# Antibody variants against a PDZ domain of glutamate receptor-interacting protein 1

The target is a PDZ domain of rat glutamate receptor-interacting protein 1.

Target sequence (residues carry no prefix): LVEVAKTPGASLGVALTTSVCCNKQVIVIDKIKSASIADRCGALHVGDHILSIDGTSMEYCTLAEATQFLANTTDQVKLEILPHH

Starting antibody Fv (heavy chain H: and light chain L:, each numbered sequentially): VH: EVQLVESGGGLVQPGGSLRLSCAASGFTISRSFMNWVRQAPGKGLEWVGEIRQFLGIKTTHYAESVKGRFTISRDDSKNSLYLQMNSLKTEDTAVYYCARAIVLSMSEDGYIGTLDPWGQGTTVTVSS VL: DIVMTQTPLSLSVTPGQPASISCKSSQSLENEFDVSLLNWVLQKPGQSPQRLIYEASKRFSGVPDRFSGSGSGTDFTLKISRVEAEDVGVYYCMQTLGLITFGQGTKLEIK

Modelled complex:
């Protein structure tokens, strides 16, 4: 459970990809841009599963939809994260 | 099996119109980035345009050579992509392919991926 | 539009010998993560184009390891270490940083 403050118009600085976990497609953090909001936050790491964005489950979302949800946030976003071990 | 099948090509006079169809199977077109690419006889590949539609937002882009004359649309209930071609010119003569963009990784600024699959193509000939 | 320039436009290779194809772009193809958004696509005679390489150097599943890509920024290379008869066709570089554009194509033939 991670809450991130965004500057309006600024991107978090993450790239997303998909993976398969337990026969389900999951959204995973693929890359984090150095010195970005996500990098400076310190709570987001490559390999983390994103379970929800602002309370919306990612279970049935495509990469395009998940990325659009992140892009639509303005001043903060609440992420449910399953950390990568 | 993931497949794309184009149809609707034919012979048309300059200034005429033609509508190409692309039927998708094995995946849902409404959740994909879709593209049209053409290849004039004996020539290389030329991107024609794209359609992206997610979360109620539809975005289309076109190559400058076809902008204002061609329109990309899709019918999600038929899992089909369309290319409406108006004011056709002889230089529009080509094999027209539809292609899905596979997206391997995506950020707000773009995506990592390629075009796969491609359809078999449908031939458009614009001649007097 | 990002202009993609391939050299050579035609290449004849003895079977078993290497081949090398250059692709140059009019601007850097690096995204904000320093990833090169450069693809290679092969069109075999009489067929639709097919995917080969993404991220300048990564092979898609099913692509033989004799194909390798390299490069960054504006300069990219596709190499085939040992050309086989099935490798004939036209090779295109393709970028996805902006609106998709292709190089002119390089026709590979066996001599």
């Amino acid at each position: 459970l991670v809450e991130v403050a965004k500057t309006p118009g600024a991107s978090l600085g993450v790239a997303l990809t998909t993976s398969v976990c337990c026969n389900k497609q999951v959204i995973v953090i693929d890359k984090i841009k150095s010195a970005s909001i996500a990098d400076r936050c310190g709570a987001l790491h490559v390999g983390d599963h994103i379970l929800s964005i602002d309370g919306t489950s990612m279970e049935y979302c495509t990469l395009a939809e998940a990325t659009q949800f992140l892009a639509n946030t303005t001043d903060q976003v609440k992420l449910e994260i399953l950390p990568h071990h | 099996e993931v497949q794309l099948v184009e149809s609707g090509g034919g012979l048309v006079q300059p200034g005429g119109s033609l509508r190409l169809s692309c039927a998708a199977s094995g995946f849902t077109i409404s959740r994909s980035f879709m593209n049209w690419v053409r290849q004039a006889p004996g020539k290389g590949l030329e991107w024609v345009g794209e359609i992206r539609q997610f979360l109620g937002i539809k975005t289309t882009h076109y190559a400058e050579s076809v902008k204002g004359r061609f329109t990309i649309s899709r019918d999600d209930s038929k899992n089909s992509l369309y290319l409406q071609m108006n004011s056709l010119k002889t230089e529009d003569t080509a094999v027209y392919y539809c292609a899905r963009a596979i997206v391997l990784s995506m950020s707000e600024d773009g995506y990592i991926g390629t075009l796969d699959p491609w359809g078999q193509g449908t031939t458009v000939t614009v001649s007097s | 539009d990002i202009v993609m320039t391939q050299t050579p436009l035609s290449l004849s290779v003895t079977p078993g010998q290497p081949a090398s194809i250059s692709c140059k772009s009019s601007q850097s193809l690096e995204n904000e993560f320093d990833v090169s958004l450069l693809n290679w696509v092969l069109q075999k005679p009489g067929q639709s184009p097919q995917r080969l390489i993404y991220e300048a150097s990564k092979r898609f599943s099913g692509v033989p390891d004799r194909f390798s890509g390299s490069g960054s920024g504006t300069d990219f290379t596709l190499k085939i270490s040992r050309v086989e008869a099935e490798d004939v066709g036209v090779y295109y570089c393709m970028q996805t940083l902006g609106l998709i554009t292709f190089g002119q194509g390089t026709k590979l033939e066996i001599k």

All structures and outcomes described here come from computation, and none is an experimental measurement.

## Trial 1: H:V103L

Following H:V103L, binding to the target is predicted to be enhanced. The valine, in CDR-H3, rests against L63 in the target's helix, whereas leucine meets the neighboring A64. Leucine is longer and branches farther from the backbone, which may let it settle more comfortably on this nonpolar patch. The replacement is carried forward.

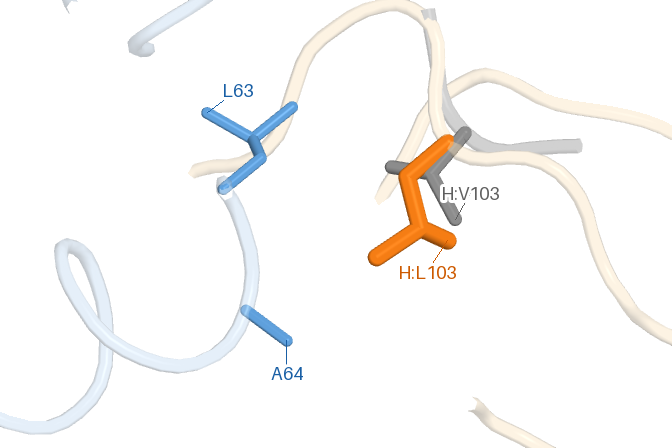
H:V103L beside L63 and A64, with the old side chain in gray, the new one in orange and target residues in blue. Here and below, any dashes link polar atoms that lie close in one sampled model; the description keeps to bonds found in a majority of the models.

## Trial 2: H:D109N

For the H:D109N variant, the computed affinity improves. The aspartate in CDR-H3 has no consistent contact with the target, and asparagine only grazes S11, so contacts explain little. One possibility is that removing a negative charge next to H:E108 helps the loop adopt its bound shape. This replacement joins H:V103L in the best design so far.

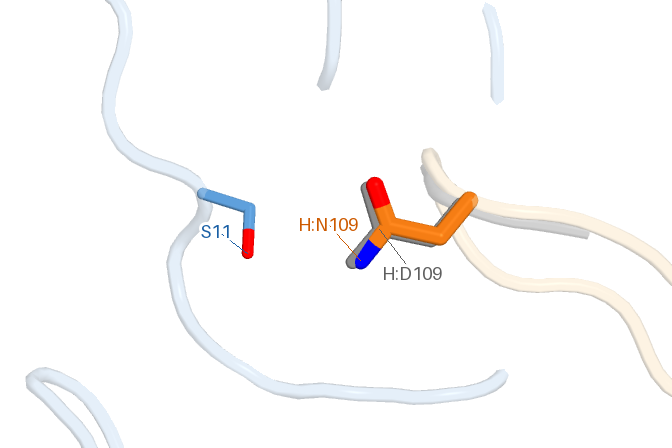
H:D109N with target residue S11.

## Trial 3: H:M106Q

Predicted affinity after H:M106Q is sharply reduced. This CDR-H3 methionine forms a backbone-to-backbone hydrogen bond with L16 in a target strand, while lying against L63, A64 and T67 in the helix. Glutamine preserves the backbone bond and adds a hydrogen bond to T67, but loses A64. Elsewhere, H:L55 leaves Q68 and H:E108 leaves A71. The new bond probably cannot repay the cost of placing a polar amide in largely nonpolar surroundings. Methionine stays.

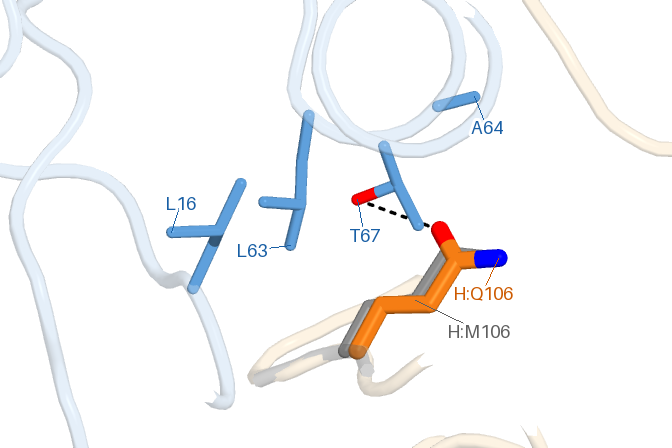
H:M106Q among target residues L16, L63, A64 and T67.

## Trial 4: H:E108N

Variant H:E108N is modelled as a much weaker binder than the best design so far. Glutamate at this CDR-H3 position touches both S11 in a loop and A71 in the helix. Asparagine hydrogen-bonds to S11 but no longer reaches A71, and the contacts of H:L55 with Q68 and H:M106 with A64 disappear. Length may matter here, although the replacement also removes a charge. Glutamate is retained.

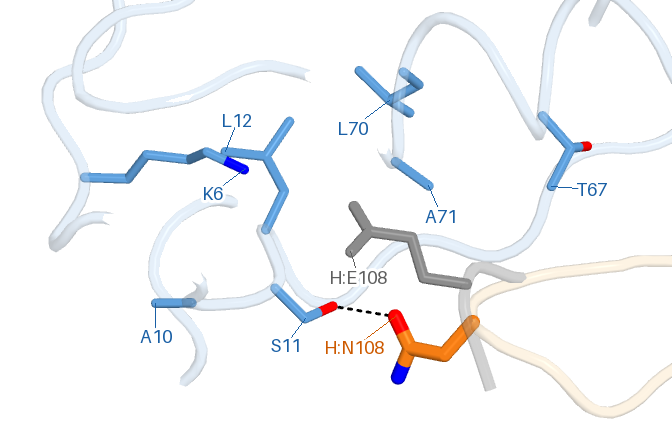
H:E108N with surrounding target residues, including K6, S11 and A71.

## Trial 5: H:S105F

The H:S105F variant's predicted affinity decreases greatly. The CDR-H3 serine hydrogen-bonds to D30 and to the backbone of L16. With phenylalanine, the model gives no reliable bound arrangement, so new contacts cannot be described. A large ring with no hydroxyl presumably forfeits those bonds and crowds the site. The replacement is discarded.

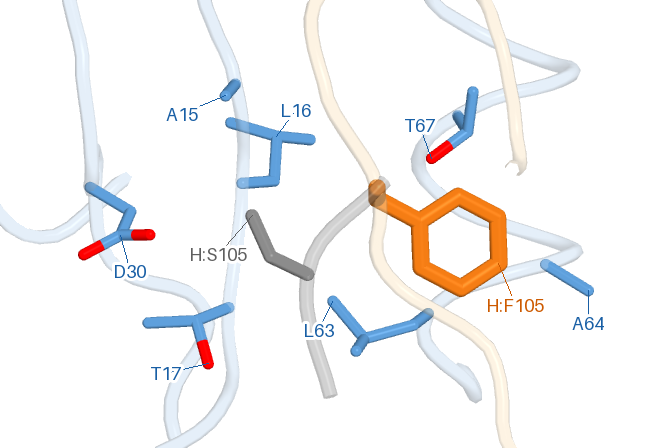
H:S105F with nearby target residues, including L16, T17 and D30.

## Trial 6: L:F33E

The L:F33E variant's affinity is estimated to be far lower than that of the best design so far. In CDR-L1, phenylalanine covers a broad patch formed by G13, V14, A15, K31, I32 and K33. The glutamate variant cannot be placed with confidence. Although the lysines might seem to invite an acid, this patch probably rewards nonpolar coverage, and burying a carboxylate is costly. Phenylalanine remains.

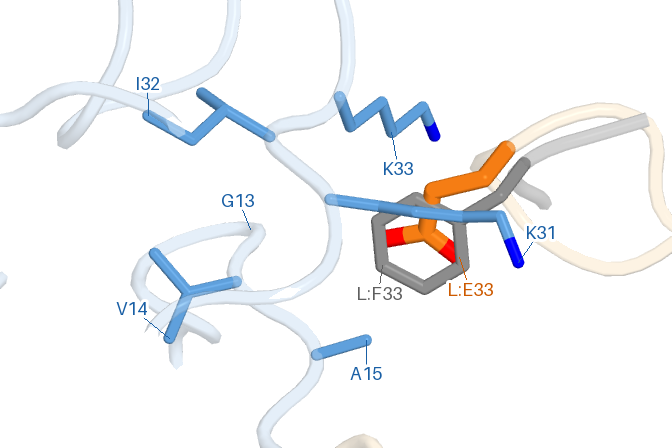
L:F33E with target residues G13 to A15 and K31 to K33.

## Trial 7: H:N109G

Following H:N109G, modelled binding is reduced. Asparagine's faint contact with S11 gives way to no persistent contact at all. Both residues are neutral, so absence of charge cannot be the only requirement at this position. Glycine may leave CDR-H3 too flexible, and asparagine is kept.

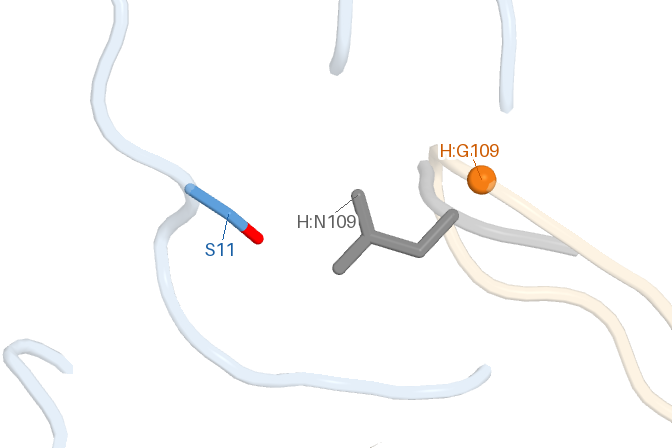
H:N109G with target residue S11.

## Trial 8: H:L104T

For the H:L104T variant, the predicted affinity declines. Both residues hydrogen-bond to T17 through the CDR-H3 backbone, and the variant even gains a salt bridge between L:E32 and K33. The contacts therefore do not explain the result. Threonine, being polar and branched near the backbone, might support the loop's shape less well. Leucine stays.

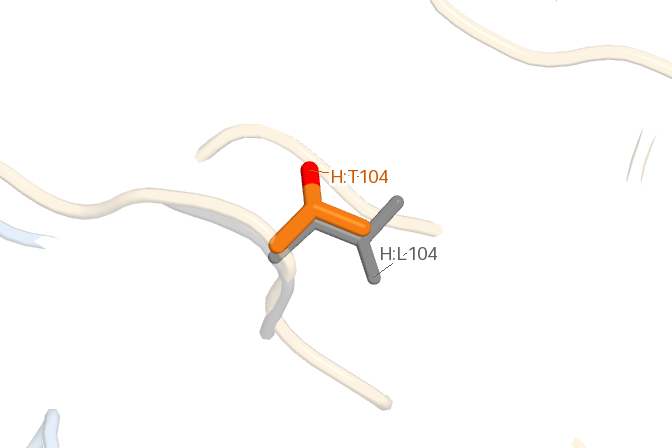
H:L104T, with no target residue near enough to be drawn.

## Trial 9: L:F33M

Computed affinity after L:F33M is essentially unchanged. Methionine covers the same target residues as phenylalanine. Elsewhere, H:L55 trades its Q68 contact for packing and a backbone hydrogen bond with E65, while H:R31 loses its salt bridge to E65. L:E32 exchanges packing against K33 for a backbone hydrogen bond to it.

Taken with L:F33E, this suggests that the patch needs a sizeable hydrophobic group, which need not be aromatic. With no clear gain, the best design so far keeps phenylalanine.

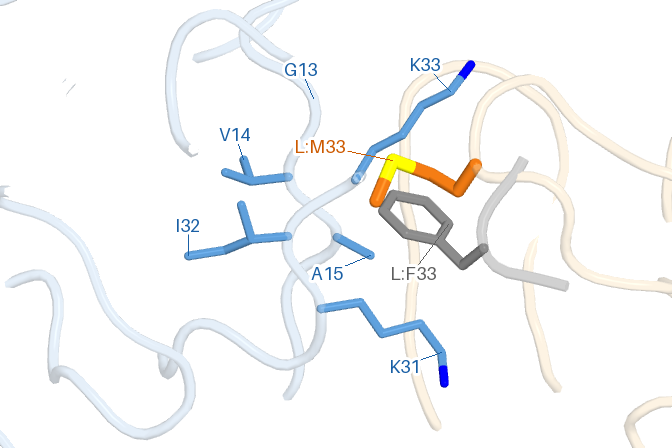
L:F33M with target residues G13 to A15 and K31 to K33.

## Trial 10: L:E32A

Variant L:E32A is predicted to be a severely compromised binder. Glutamate and alanine at this CDR-L1 position both touch K33, so the contacts alone do not account for so large a drop. A plausible cause is the loss of attraction between the carboxylate and the lysine, which can act without a close salt bridge. Glutamate is retained.

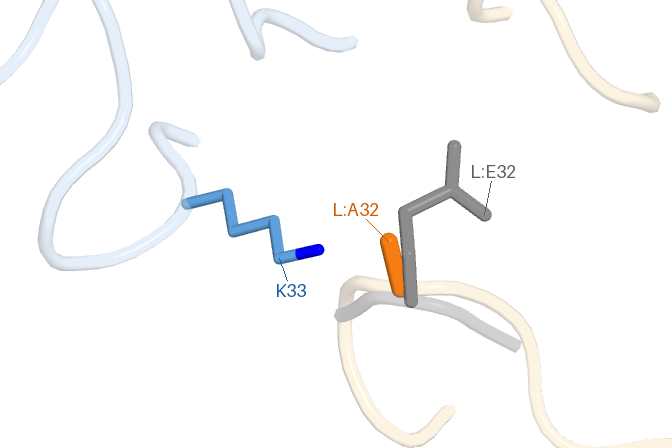
L:E32A beside target residue K33.

## Trial 11: H:F33W

The H:F33W variant's modelled affinity decreases steeply. Either ring in CDR-H1 sits against A64, and the variant adds a hydrogen bond from H:E108 to S11. No lost contact explains the outcome. The larger indole may fit poorly between the helix and the antibody's own loops, and it is not adopted.

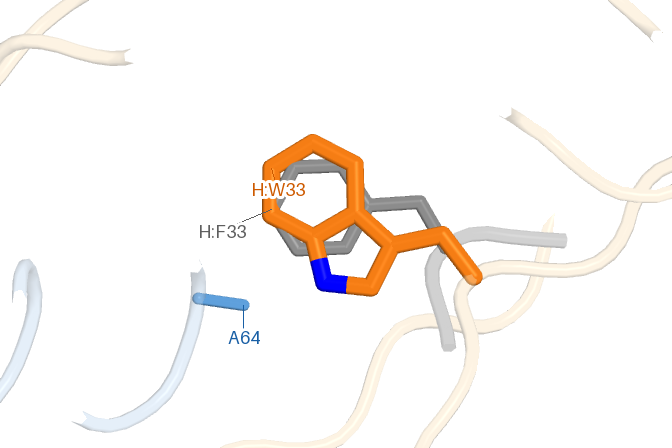
H:F33W beside target residue A64.

## Trial 12: H:S107M

The H:S107M variant's affinity is estimated to be lower than that of the best design so far. Serine in CDR-H3 lies against A15, and methionine extends this contact to K31. However, its neighbors give ground: H:M106 loses A64 and H:E108 loses A71. The extra bulk appears to shift the loop away from the helix, so serine stays.

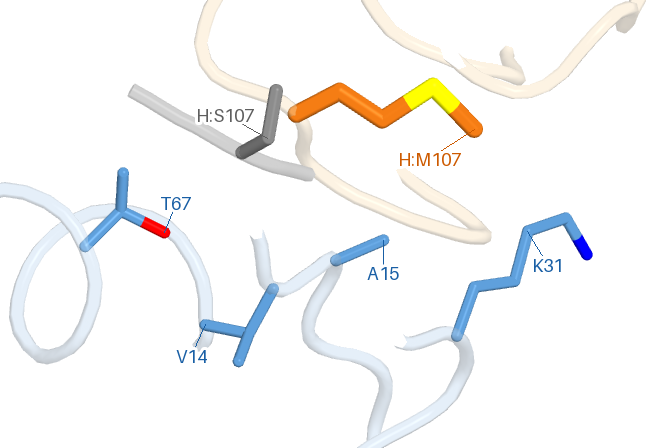
H:S107M with target residues V14, A15, K31 and T67.

## Trial 13: H:M106I

Predicted affinity after H:M106I is greatly reduced. Isoleucine keeps the backbone bond to L16 and the packing against L63 and T67, but misses A64. H:R31 and H:F54 gain contacts around T62 and E65, while H:L55 loses Q68, H:E108 loses A71 and L:V35 loses K31.

Glutamine offers similar length and isoleucine offers hydrophobicity, yet neither substitutes for methionine. The site seems to need a side chain that is long, unbranched and nonpolar. Methionine is kept.

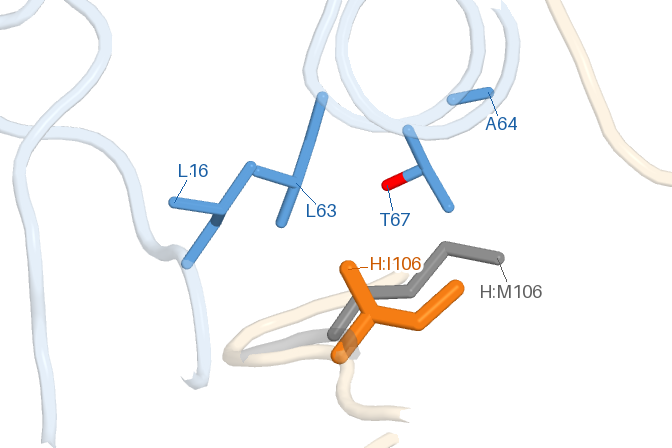
H:M106I among target residues L16, L63, A64 and T67.

## Trial 14: H:I57Q

For the H:I57Q variant, the computed affinity holds about steady. The CDR-H2 isoleucine only brushes Q68 and N72, whereas glutamine hydrogen-bonds to Q68. At the rim of an interface, such a bond may simply replace one with water. The replacement is not carried forward.

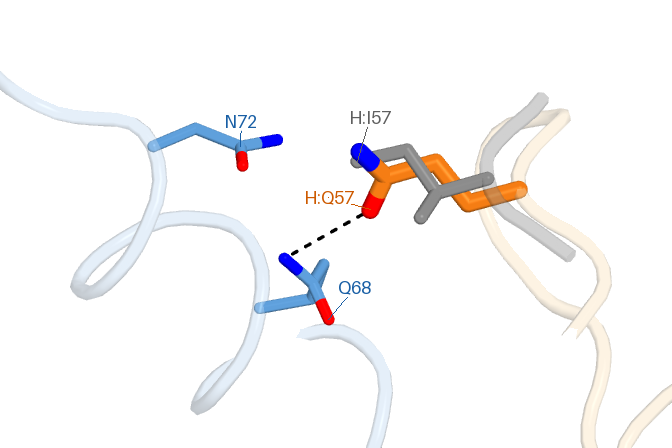
H:I57Q with target residues Q68 and N72.

## Trial 15: H:S107A

Expected affinity after H:S107A is reduced. Alanine preserves the contact with A15, but H:M106 again loses A64. Since both a larger and a smaller nonpolar residue fare worse, serine's small size and hydroxyl may together help position the loop. Serine remains.

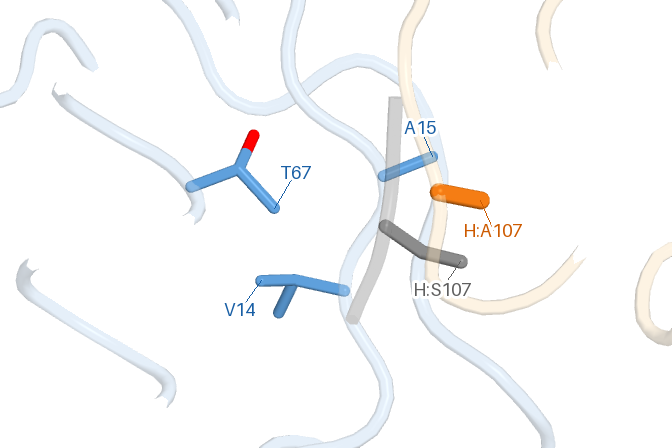
H:S107A with target residues V14, A15 and T67.

## Trial 16: H:F54I

Variant H:F54I is predicted to be an improved binder. Phenylalanine in CDR-H2 touches only A64, whereas isoleucine meets A64, E65 and Q68, and the adjacent H:L55 also gains E65. The more compact side chain probably lets the loop lie closer along the helix. The replacement is kept.

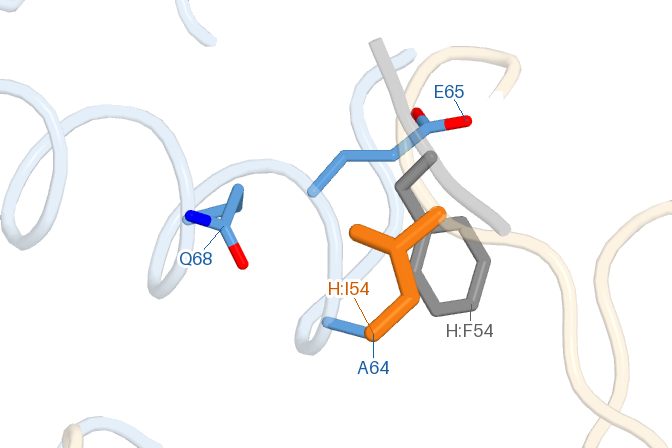
H:F54I with target residues A64, E65 and Q68.

## The design with H:F54I, H:V103L and H:D109N

The best design overall combines these three replacements and is predicted to bind far better than the starting Fv, with a confidently modelled interface.

Final sequence: VH: EVQLVESGGGLVQPGGSLRLSCAASGFTISRSFMNWVRQAPGKGLEWVGEIRQILGIKTTHYAESVKGRFTISRDDSKNSLYLQMNSLKTEDTAVYYCARAILLSMSENGYIGTLDPWGQGTTVTVSS VL: DIVMTQTPLSLSVTPGQPASISCKSSQSLENEFDVSLLNWVLQKPGQSPQRLIYEASKRFSGVPDRFSGSGSGTDFTLKISRVEAEDVGVYYCMQTLGLITFGQGTKLEIK

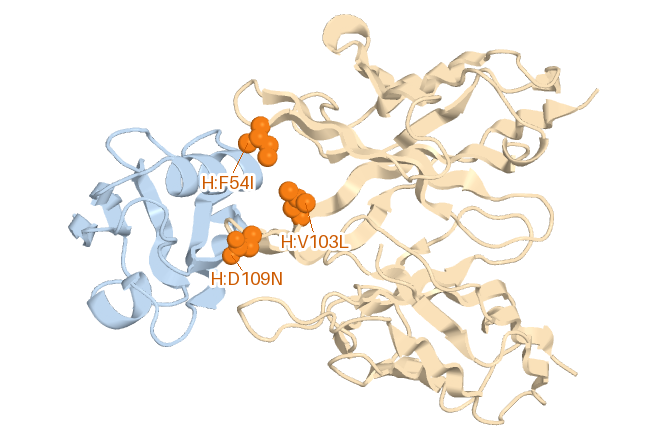
The final complex, with the target in pale blue, the binder in pale orange and side chains that differ from the start as orange spheres.

## What this target wants from a binder

The predictions favor a CDR-H3 that bonds to the target strand at L16 and T17 while reaching the helix. Its core comprises small, polar serines at H:105 and H:107, methionine at H:106 and the long, acidic glutamate at H:108. Leucines at H:103 and H:104 and asparagine at H:109 are also preferred, possibly for loop shape.

Along the helix, the favored residues are phenylalanine at H:33 and the compact isoleucine at H:54, while H:57 accepts isoleucine or glutamine. On the light chain, they are glutamate at L:32, near K33, and phenylalanine or methionine at L:33.

The predictions argue against extra bulk at H:33, H:105 and H:107, a polar or branched residue at H:106, glycine at H:109, an acid at L:33, and shorter neutral residues at H:108 or L:32. An added hydrogen bond is no assurance of improvement, particularly when packing against the helix is lost.